The starting design is a nanobody that sits across several strands and a loop of its target, the ribosomal subunit interface protein, with CDR3 reaching a neighbouring helix.

Target sequence: MTIQLNTDKNLTVHQEYEEKIKGMIKEGIGKFDDLITRLEVHLSDENGSKEGLDDKRCLLEARISGREPVAVSSLGNNYDLAIHGAIAKLKSKLETIAGKLKAH

Starting binder sequence: QVQLVETGGGLVQPGGSLRLSCTASGFTFSNYAMRWVRQAPGKGLEWLSGIARKGNYTTYADSVKGRFTISRDNAKNTLYLQMNSLQPDDTAVYFCAAEESEELDFGIGLEEMDYWGQGTQVTVSS

Modelled complex:
């Protein structure tokens, strides 16, 4: 799969952290590499929220040939937590989709 | 009685534009992620675009990205598709579809849609 990292205009991700993010993705969903053609990672800071907690967001969009994309989002107090949460959600949806494809 | 009703289809010349509307009734529209899907003559269903229930996430098939824009107005229970730079191979029946979802989560497949509209015909011809 191709991994594309996108951030909002106020966030800069250095190469070391980008490599960490790719490592987290590979550990969590690397077994679906043949299923996913492109994975888009969107990181954003939702500062200014009145609730104030869990203000970092990770959105993952996985493109699968011949199907609509799978999209998940998670909030966390920092980007590591938001990314871990989004990966867990995506893994669960990918397991469901892989199960449908194998039940053929 | 749940309804999704598409309007705004018609005949347009190549390079032209159309704006489709999908009006919802009989359910809480703001709890649903929405899709636009089309079916060309003799073809299967082709997913085009999706939008999260709050409108804060949109996604597009690569074939329409940059030409089509999905939007929603939850106060009016209406989904929109702005279609620009239309070409003859965009000729199809266009459907809206709804799936009850969490805020940004969707994408298990078109087979899981709760509701479908009846479709509106779009014809792109000289």
């Amino acid at each position: 799969m191709t991994i594309q990292l996108n951030t909002d205009k106020n966030l800069t991700v250095h190469q070391e952290y980008e490599e960490k993010i790719k490592g987290m993705i590979k550990e969590g969903i690397g077994k679906f590499d043949d299923l996913i053609t492109r994975l888009e990672v969107h990181l954003s800071d939702e500062n200014g929220s009145k609730e104030g907690l869990d203000d970092k967001r990770c959105l993952l969009e996985a493109r699968i040939s011949g199907r609509e994309p799978v999209a998940v989002s998670s909030l966390g107090n920092n980007y590591d937590l938001a990314i871990h949460g989004a990966i867990a959600k995506l893994k669960s949806k990918l397991e469901t989709i892989a199960g449908k494809l194998k039940a053929h | 009685q749940v309804q999704l009703v598409e309007t705004g289809g018609g005949l347009v010349q190549p390079g032209g534009s159309l704006r489709l509307s999908c009006t919802a009734s009989g359910f809480t529209f703001s709890n649903y992620a929405m899709r636009w899907v089309r079916q060309a003559p003799g073809k299967g269903l082709e997913w085009l675009s999706g939008i999260a229930r709050k409108g804060n996430y949109t996604t597009y098939a690569d074939s329409v990205k940059g030409r089509f824009t999905i939007s929603r107005d939850n106060a009016k229970n209406t989904l929109y598709l702005q279609m620009n730079s239309l070409q003859p191979d965009d000729t199809a029946v266009y459907f809206c579809a709804a799936e009850e979802s969490e805020e940004l989560d969707f994408g298990i497949g078109l087979e899981e849609m709760d509701y479908w509209g009846q479709g509106t015909q779009v014809t792109v011809s000289s």

Nothing here is measured: the structures are predictions, and each mutation's effect is inferred from how a model rates the interface. Residues are numbered sequentially along each chain, without an antibody scheme.

The binder's CDR2 lies against target Leu59, Glu61, Arg63 and Ala71, while binder Arg35 and Trp47 meet the target loop at Glu68. CDR3 follows the target from Ser73 back to Arg67 and forms salt bridges with Arg67 and Lys100. Each candidate is made from, and compared with, the parent sequence, meaning the best design so far.

What does Y57S do in CDR2? It makes the nanobody far less likely to bind, by the model. Binder Tyr57 rests against target Leu59 and Ala71 and hydrogen-bonds to Glu61. With serine, the binder cannot be placed reliably. Serine keeps a hydroxyl but probably lacks the reach and surface of the ring.

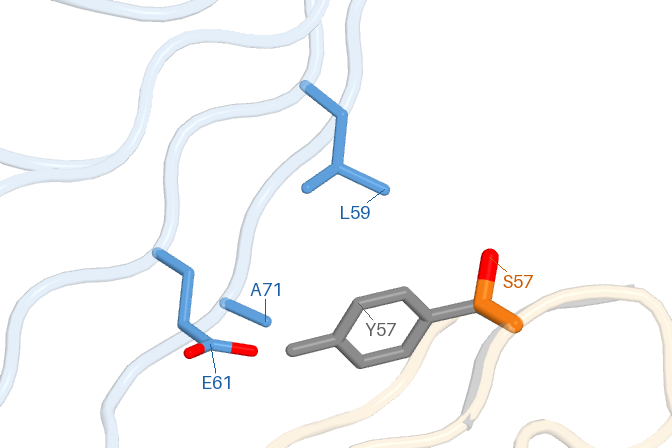
Y57S is overlaid on the parent's pose near target Leu59, Glu61 and Ala71, with the old side chain gray, the new one orange and target residues blue. Only one of the repeated predictions is pictured each time, with dashes for its possible hydrogen bonds; some don't hold up in repeat predictions, and the text doesn't count them.

How does Y57L fare at the same position? This candidate is also far less likely to bind, by the model, and its placement is uncertain. Leucine is hydrophobic but offers neither a ring nor a hydroxyl for target Glu61, which suggests that nonpolar bulk alone is insufficient.

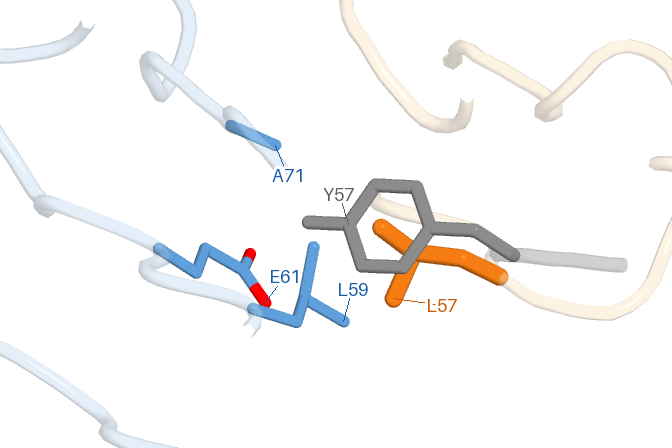
Y57L is shown with target Leu59, Glu61 and Ala71.

What follows from D105F+G107Y in CDR3? Predicted binding becomes less likely. Binder Asp105 lies against target Val72 and Lys93 and hydrogen-bonds to the Ser73 backbone, whereas Phe105 meets Glu68 instead. Gly107 only grazes the target, while Tyr107 leans on target Arg67 and Glu68. The salt bridge from binder Glu111 to target Lys100 disappears, so the new rings may come at the expense of existing contacts.

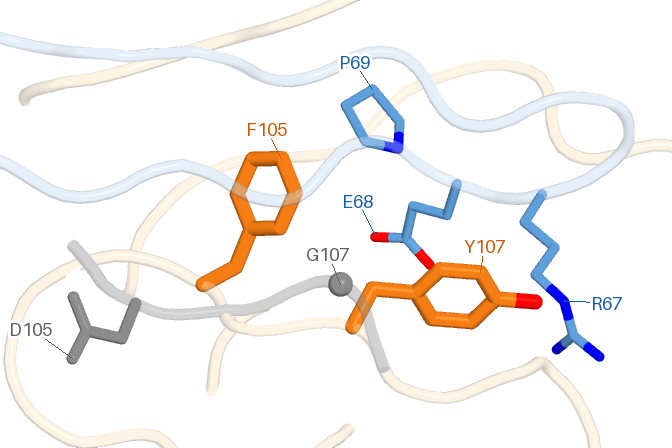
D105F+G107Y is shown with target Arg67, Glu68 and Pro69, the parent overlaid on the new pose.

Where does R35A+Y57T leave the design? By the model, it is far less likely to bind. No dependable pose emerges. The mutations remove both binder Arg35, which forms a salt bridge with target Glu68, and the Tyr57 ring, so their effects cannot be separated.

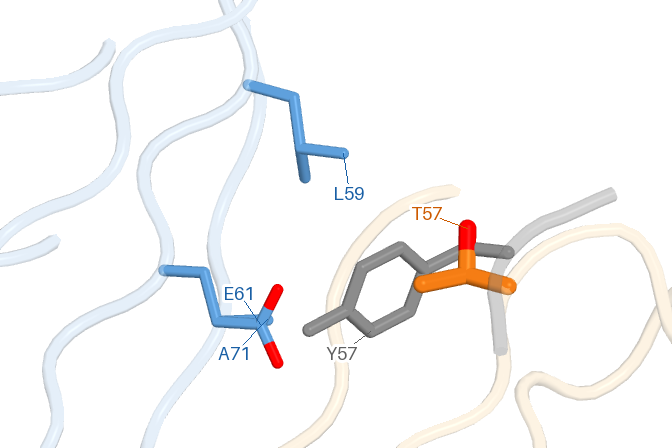
Y57T is shown with target Leu59, Glu61 and Ala71.

And Y57R on its own? The model finds binding less likely, though the drop is smaller than with serine or leucine. A long, positive side chain could in principle replace tyrosine's bond to target Glu61, but the pose is too uncertain to support that explanation.

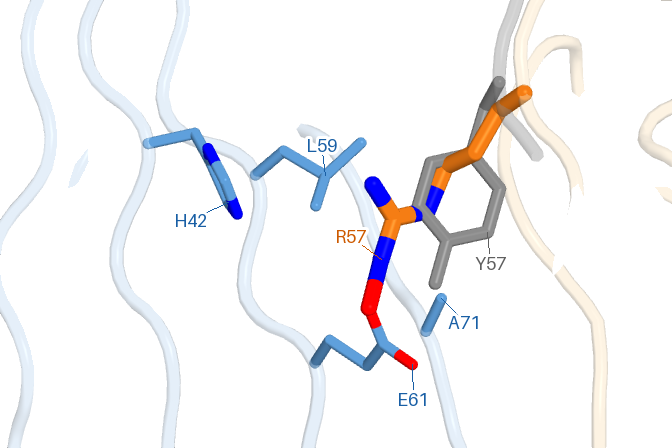
Y57R appears with target His42, Leu59, Glu61 and Ala71.

What is the effect of R35N+L110I? The candidate is less likely to bind, by the model. Binder Asn35 has no lasting contact to replace arginine's salt bridge with target Glu68. Ile110 nestles against that glutamate and bonds to it through the backbone, where Leu110 only brushed it. This apparently fails to offset the losses, which include the bridge from binder Glu111 to target Lys100.

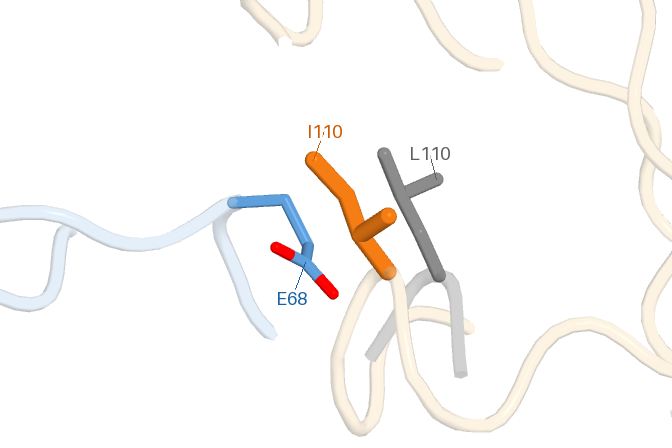
L110I is shown beside target Glu68.

What happens with G107I alone? Binding is predicted to be less likely. Binder Gly107 skims target Glu68, Pro69, Val70 and Ile97, while isoleucine just reaches Ala71. The binder shifts, separating its Tyr57 from target Ala71 and its Leu104 from target Arg57. Glycine's small size or flexibility may be what lets the loop settle.

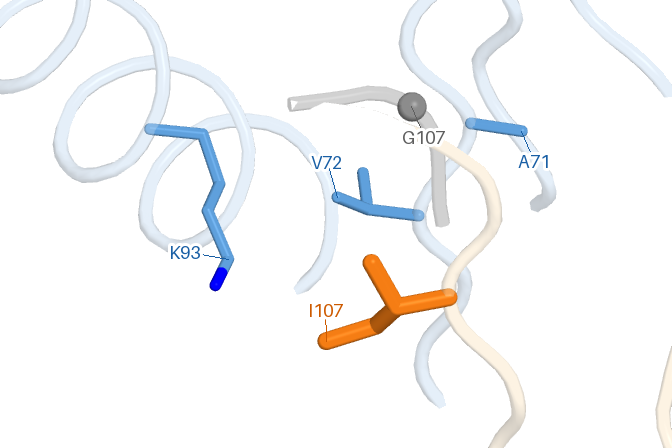
G107I is shown with target Ala71, Val72 and Lys93, the parent overlaid on the new pose.

How does L104M+E112D compare? It is more likely to bind, by the model, and becomes the parent sequence. Binder Met104 keeps leucine's contacts with target Arg57 and Ser73, and Asp112 keeps the salt bridge to Lys100. Between them, binder Phe106 gains contact with target Pro69, and Ile108 gains a backbone hydrogen bond to target Glu68. Either conservative mutation, or both, may help seat CDR3.

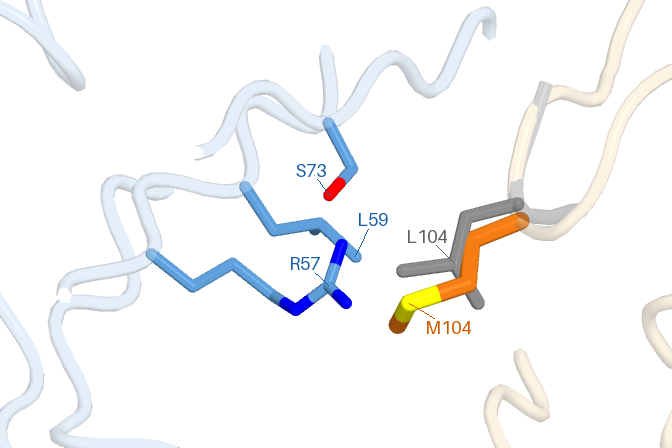
L104M is shown with target Arg57, Leu59 and Ser73.

What does D105I+G107L do to this parent sequence? It leaves binding far less likely in the model, with no reliable placement. Isoleucine cannot reproduce binder Asp105's hydrogen bond to target Ser73 or the salt bridge it now makes with Lys89. Leucine may also crowd the space around binder position 107.

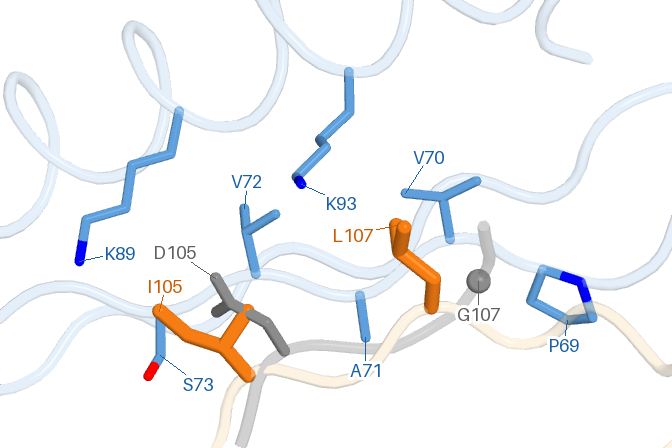
D105I+G107L appears with target Pro69 through Ser73, Lys89 and Lys93.

What about R35N+G107A? The model makes this candidate less likely to bind. Binder Asn35 again gives up the salt bridge to target Glu68, and Ala107 trades glycine's faint contacts for a glancing one with target Lys93. Binder Asp105 no longer rests against that lysine. Either mutation could be responsible.

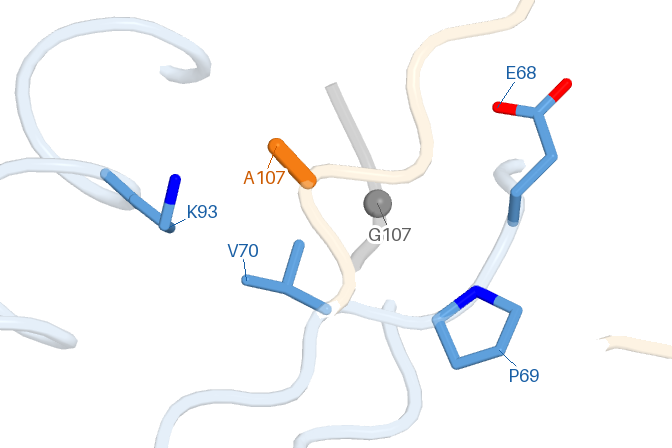
G107A is shown with target Glu68, Pro69, Val70 and Lys93.

How does E103D+I108Q turn out? By the model, it is more likely to bind, and both mutations join the parent sequence. Binder Glu103 has no consistent partner, but the shorter Asp103 forms a salt bridge with target Arg57. Gln108 retains isoleucine's backbone hydrogen bonds to target Arg67, Glu68 and Lys100. The new bridge is a plausible cause, although neither mutation is tested alone.

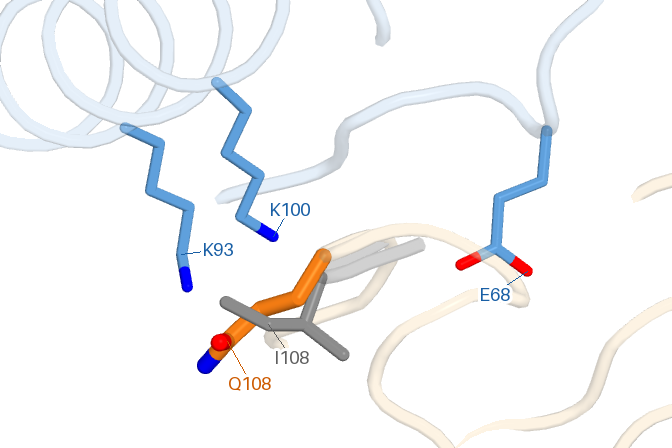
I108Q is shown with target Glu68, Lys93 and Lys100.

What comes of M104H+D105I? Predicted binding is far less likely, and the pose becomes uncertain. Binder Met104 lies across target Arg57, Leu59 and Ser73, a fit that the stiffer, more polar histidine may not match. Isoleucine again removes the carboxylate that links binder position 105 to target Ser73 and Lys89.

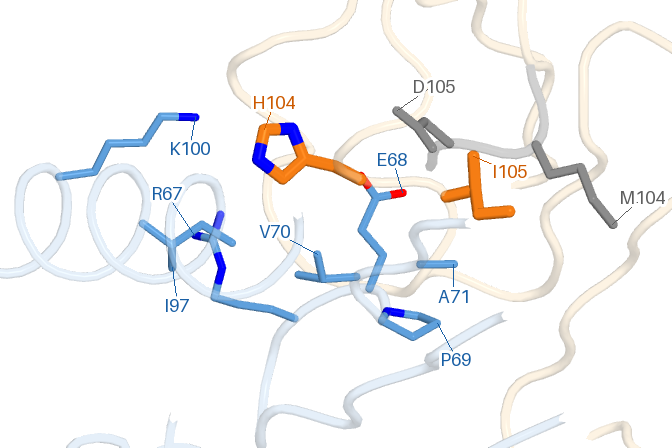
M104H+D105I is overlaid on the parent's pose, with target Arg67 through Ala71, Ile97 and Lys100.

How does the design respond to D105Y+G107N? It is far less likely to bind, by the model. Binder Tyr105 exchanges aspartate's polar bonds for slight contact with target Ala71 and Val72, while Asn107, like glycine, only skims the surface. The bridge from binder Asp103 to target Arg57 also goes, along with backbone bonds to target Glu68 and Lys100, suggesting a disturbance along much of CDR3.

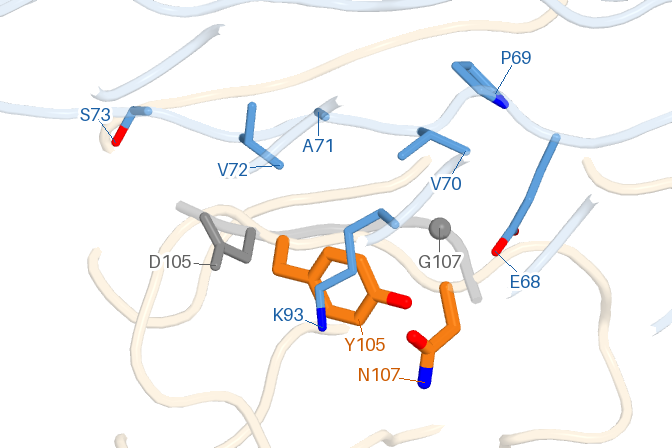
D105Y+G107N appears with target Glu68 through Ser73 and Lys93.

What results from F106H+D112G? The model rates binding far less likely and finds no trustworthy pose. In the parent sequence, binder Phe106 leans on target Glu68 and Pro69, and Asp112 pairs with target Lys100. Glycine removes that charge and may loosen the loop, though histidine could contribute too.

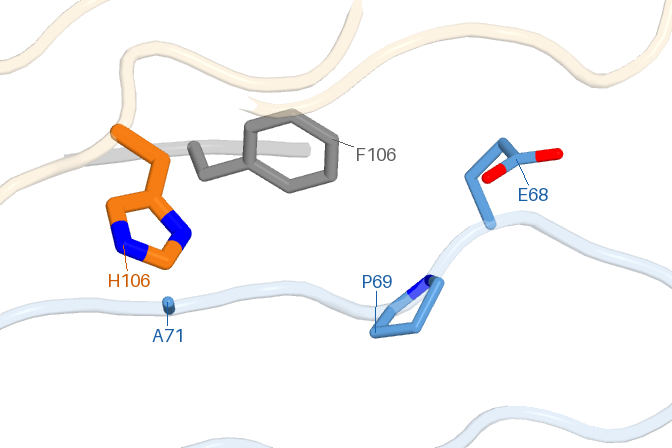
F106H is shown with target Glu68, Pro69 and Ala71.

Where does Y57G+L110I stand? It is far less likely to bind, by the model, and cannot be placed with confidence. Glycine strips away the binder side chain that covers target Leu59, Glu61 and Ala71, whereas binder Leu110 has only marginal contact with target Glu68. The earlier single mutations point to the loss of Tyr57, without clearing L110I.

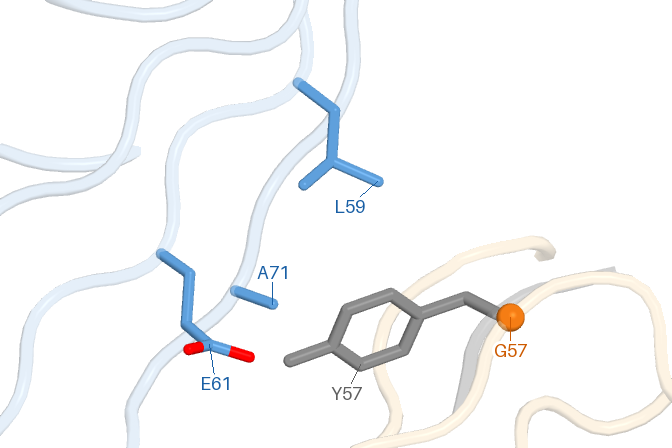
Y57G is overlaid on the parent's pose, with target Leu59, Glu61 and Ala71.

What does F106M do? It makes binding more likely, by the model, and is carried forward. Binder Met106 keeps the backbone-to-backbone hydrogen bond with target Ala71 but loses phenylalanine's contacts with Glu68 and Pro69. The ring appears dispensable, though the contacts do not explain the gain.

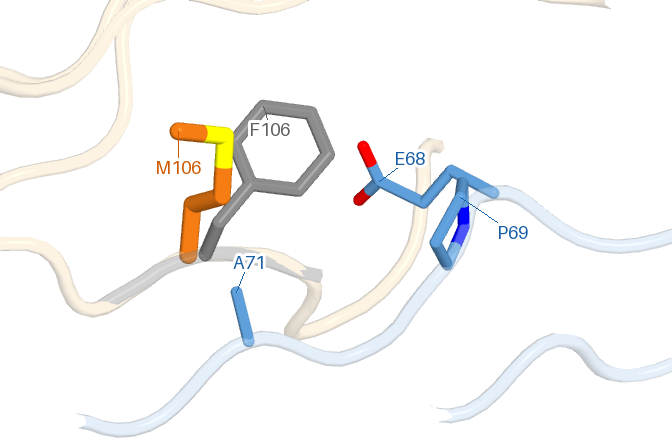
F106M is shown with target Glu68, Pro69 and Ala71.

The best design overall carries E103D+L104M+F106M+I108Q+E112D. By the model, it is far more likely to bind than the starting design, and its interface is predicted with confidence.

Final binder sequence: QVQLVETGGGLVQPGGSLRLSCTASGFTFSNYAMRWVRQAPGKGLEWLSGIARKGNYTTYADSVKGRFTISRDNAKNTLYLQMNSLQPDDTAVYFCAAEESEDMDMGQGLEDMDYWGQGTQVTVSS

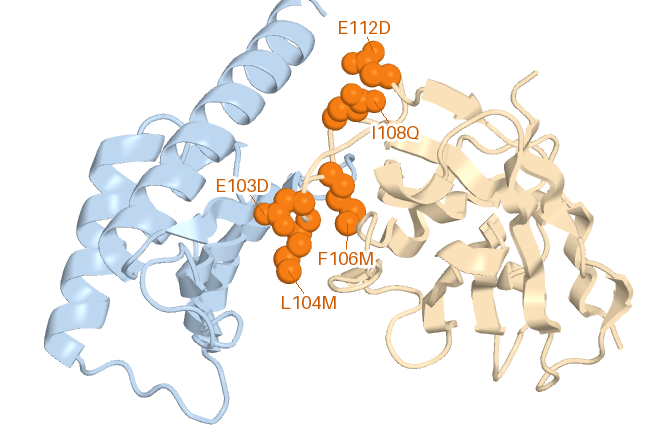
The whole final complex shows the target in pale blue and the binder in pale orange, with side chains that differ from the start as orange spheres.

Against this target, the predictions favor a tyrosine at binder position 57, with a ring to cover target Leu59 and Ala71 and a hydroxyl for Glu61. They also favor complementary charges: binder Arg35 facing target Glu68, and acidic residues at binder positions 103, 105, 111 and 112 facing target Arg57, Lys89, Arg67 and Lys100. The evidence for those charges comes from modelled contacts and paired mutations, so their individual worth is uncertain.

Within CDR3, the favored design has flexible methionines at 104 and 106, glycine at 107 and glutamine at 108, with backbone hydrogen bonds to target Arg67, Glu68, Ala71 and Lys100. The predictions argue against replacing binder Tyr57 or adding bulk at Gly107, and against combinations that remove Arg35, drop the charge at 112 or swap Asp105 for a hydrophobic or aromatic residue.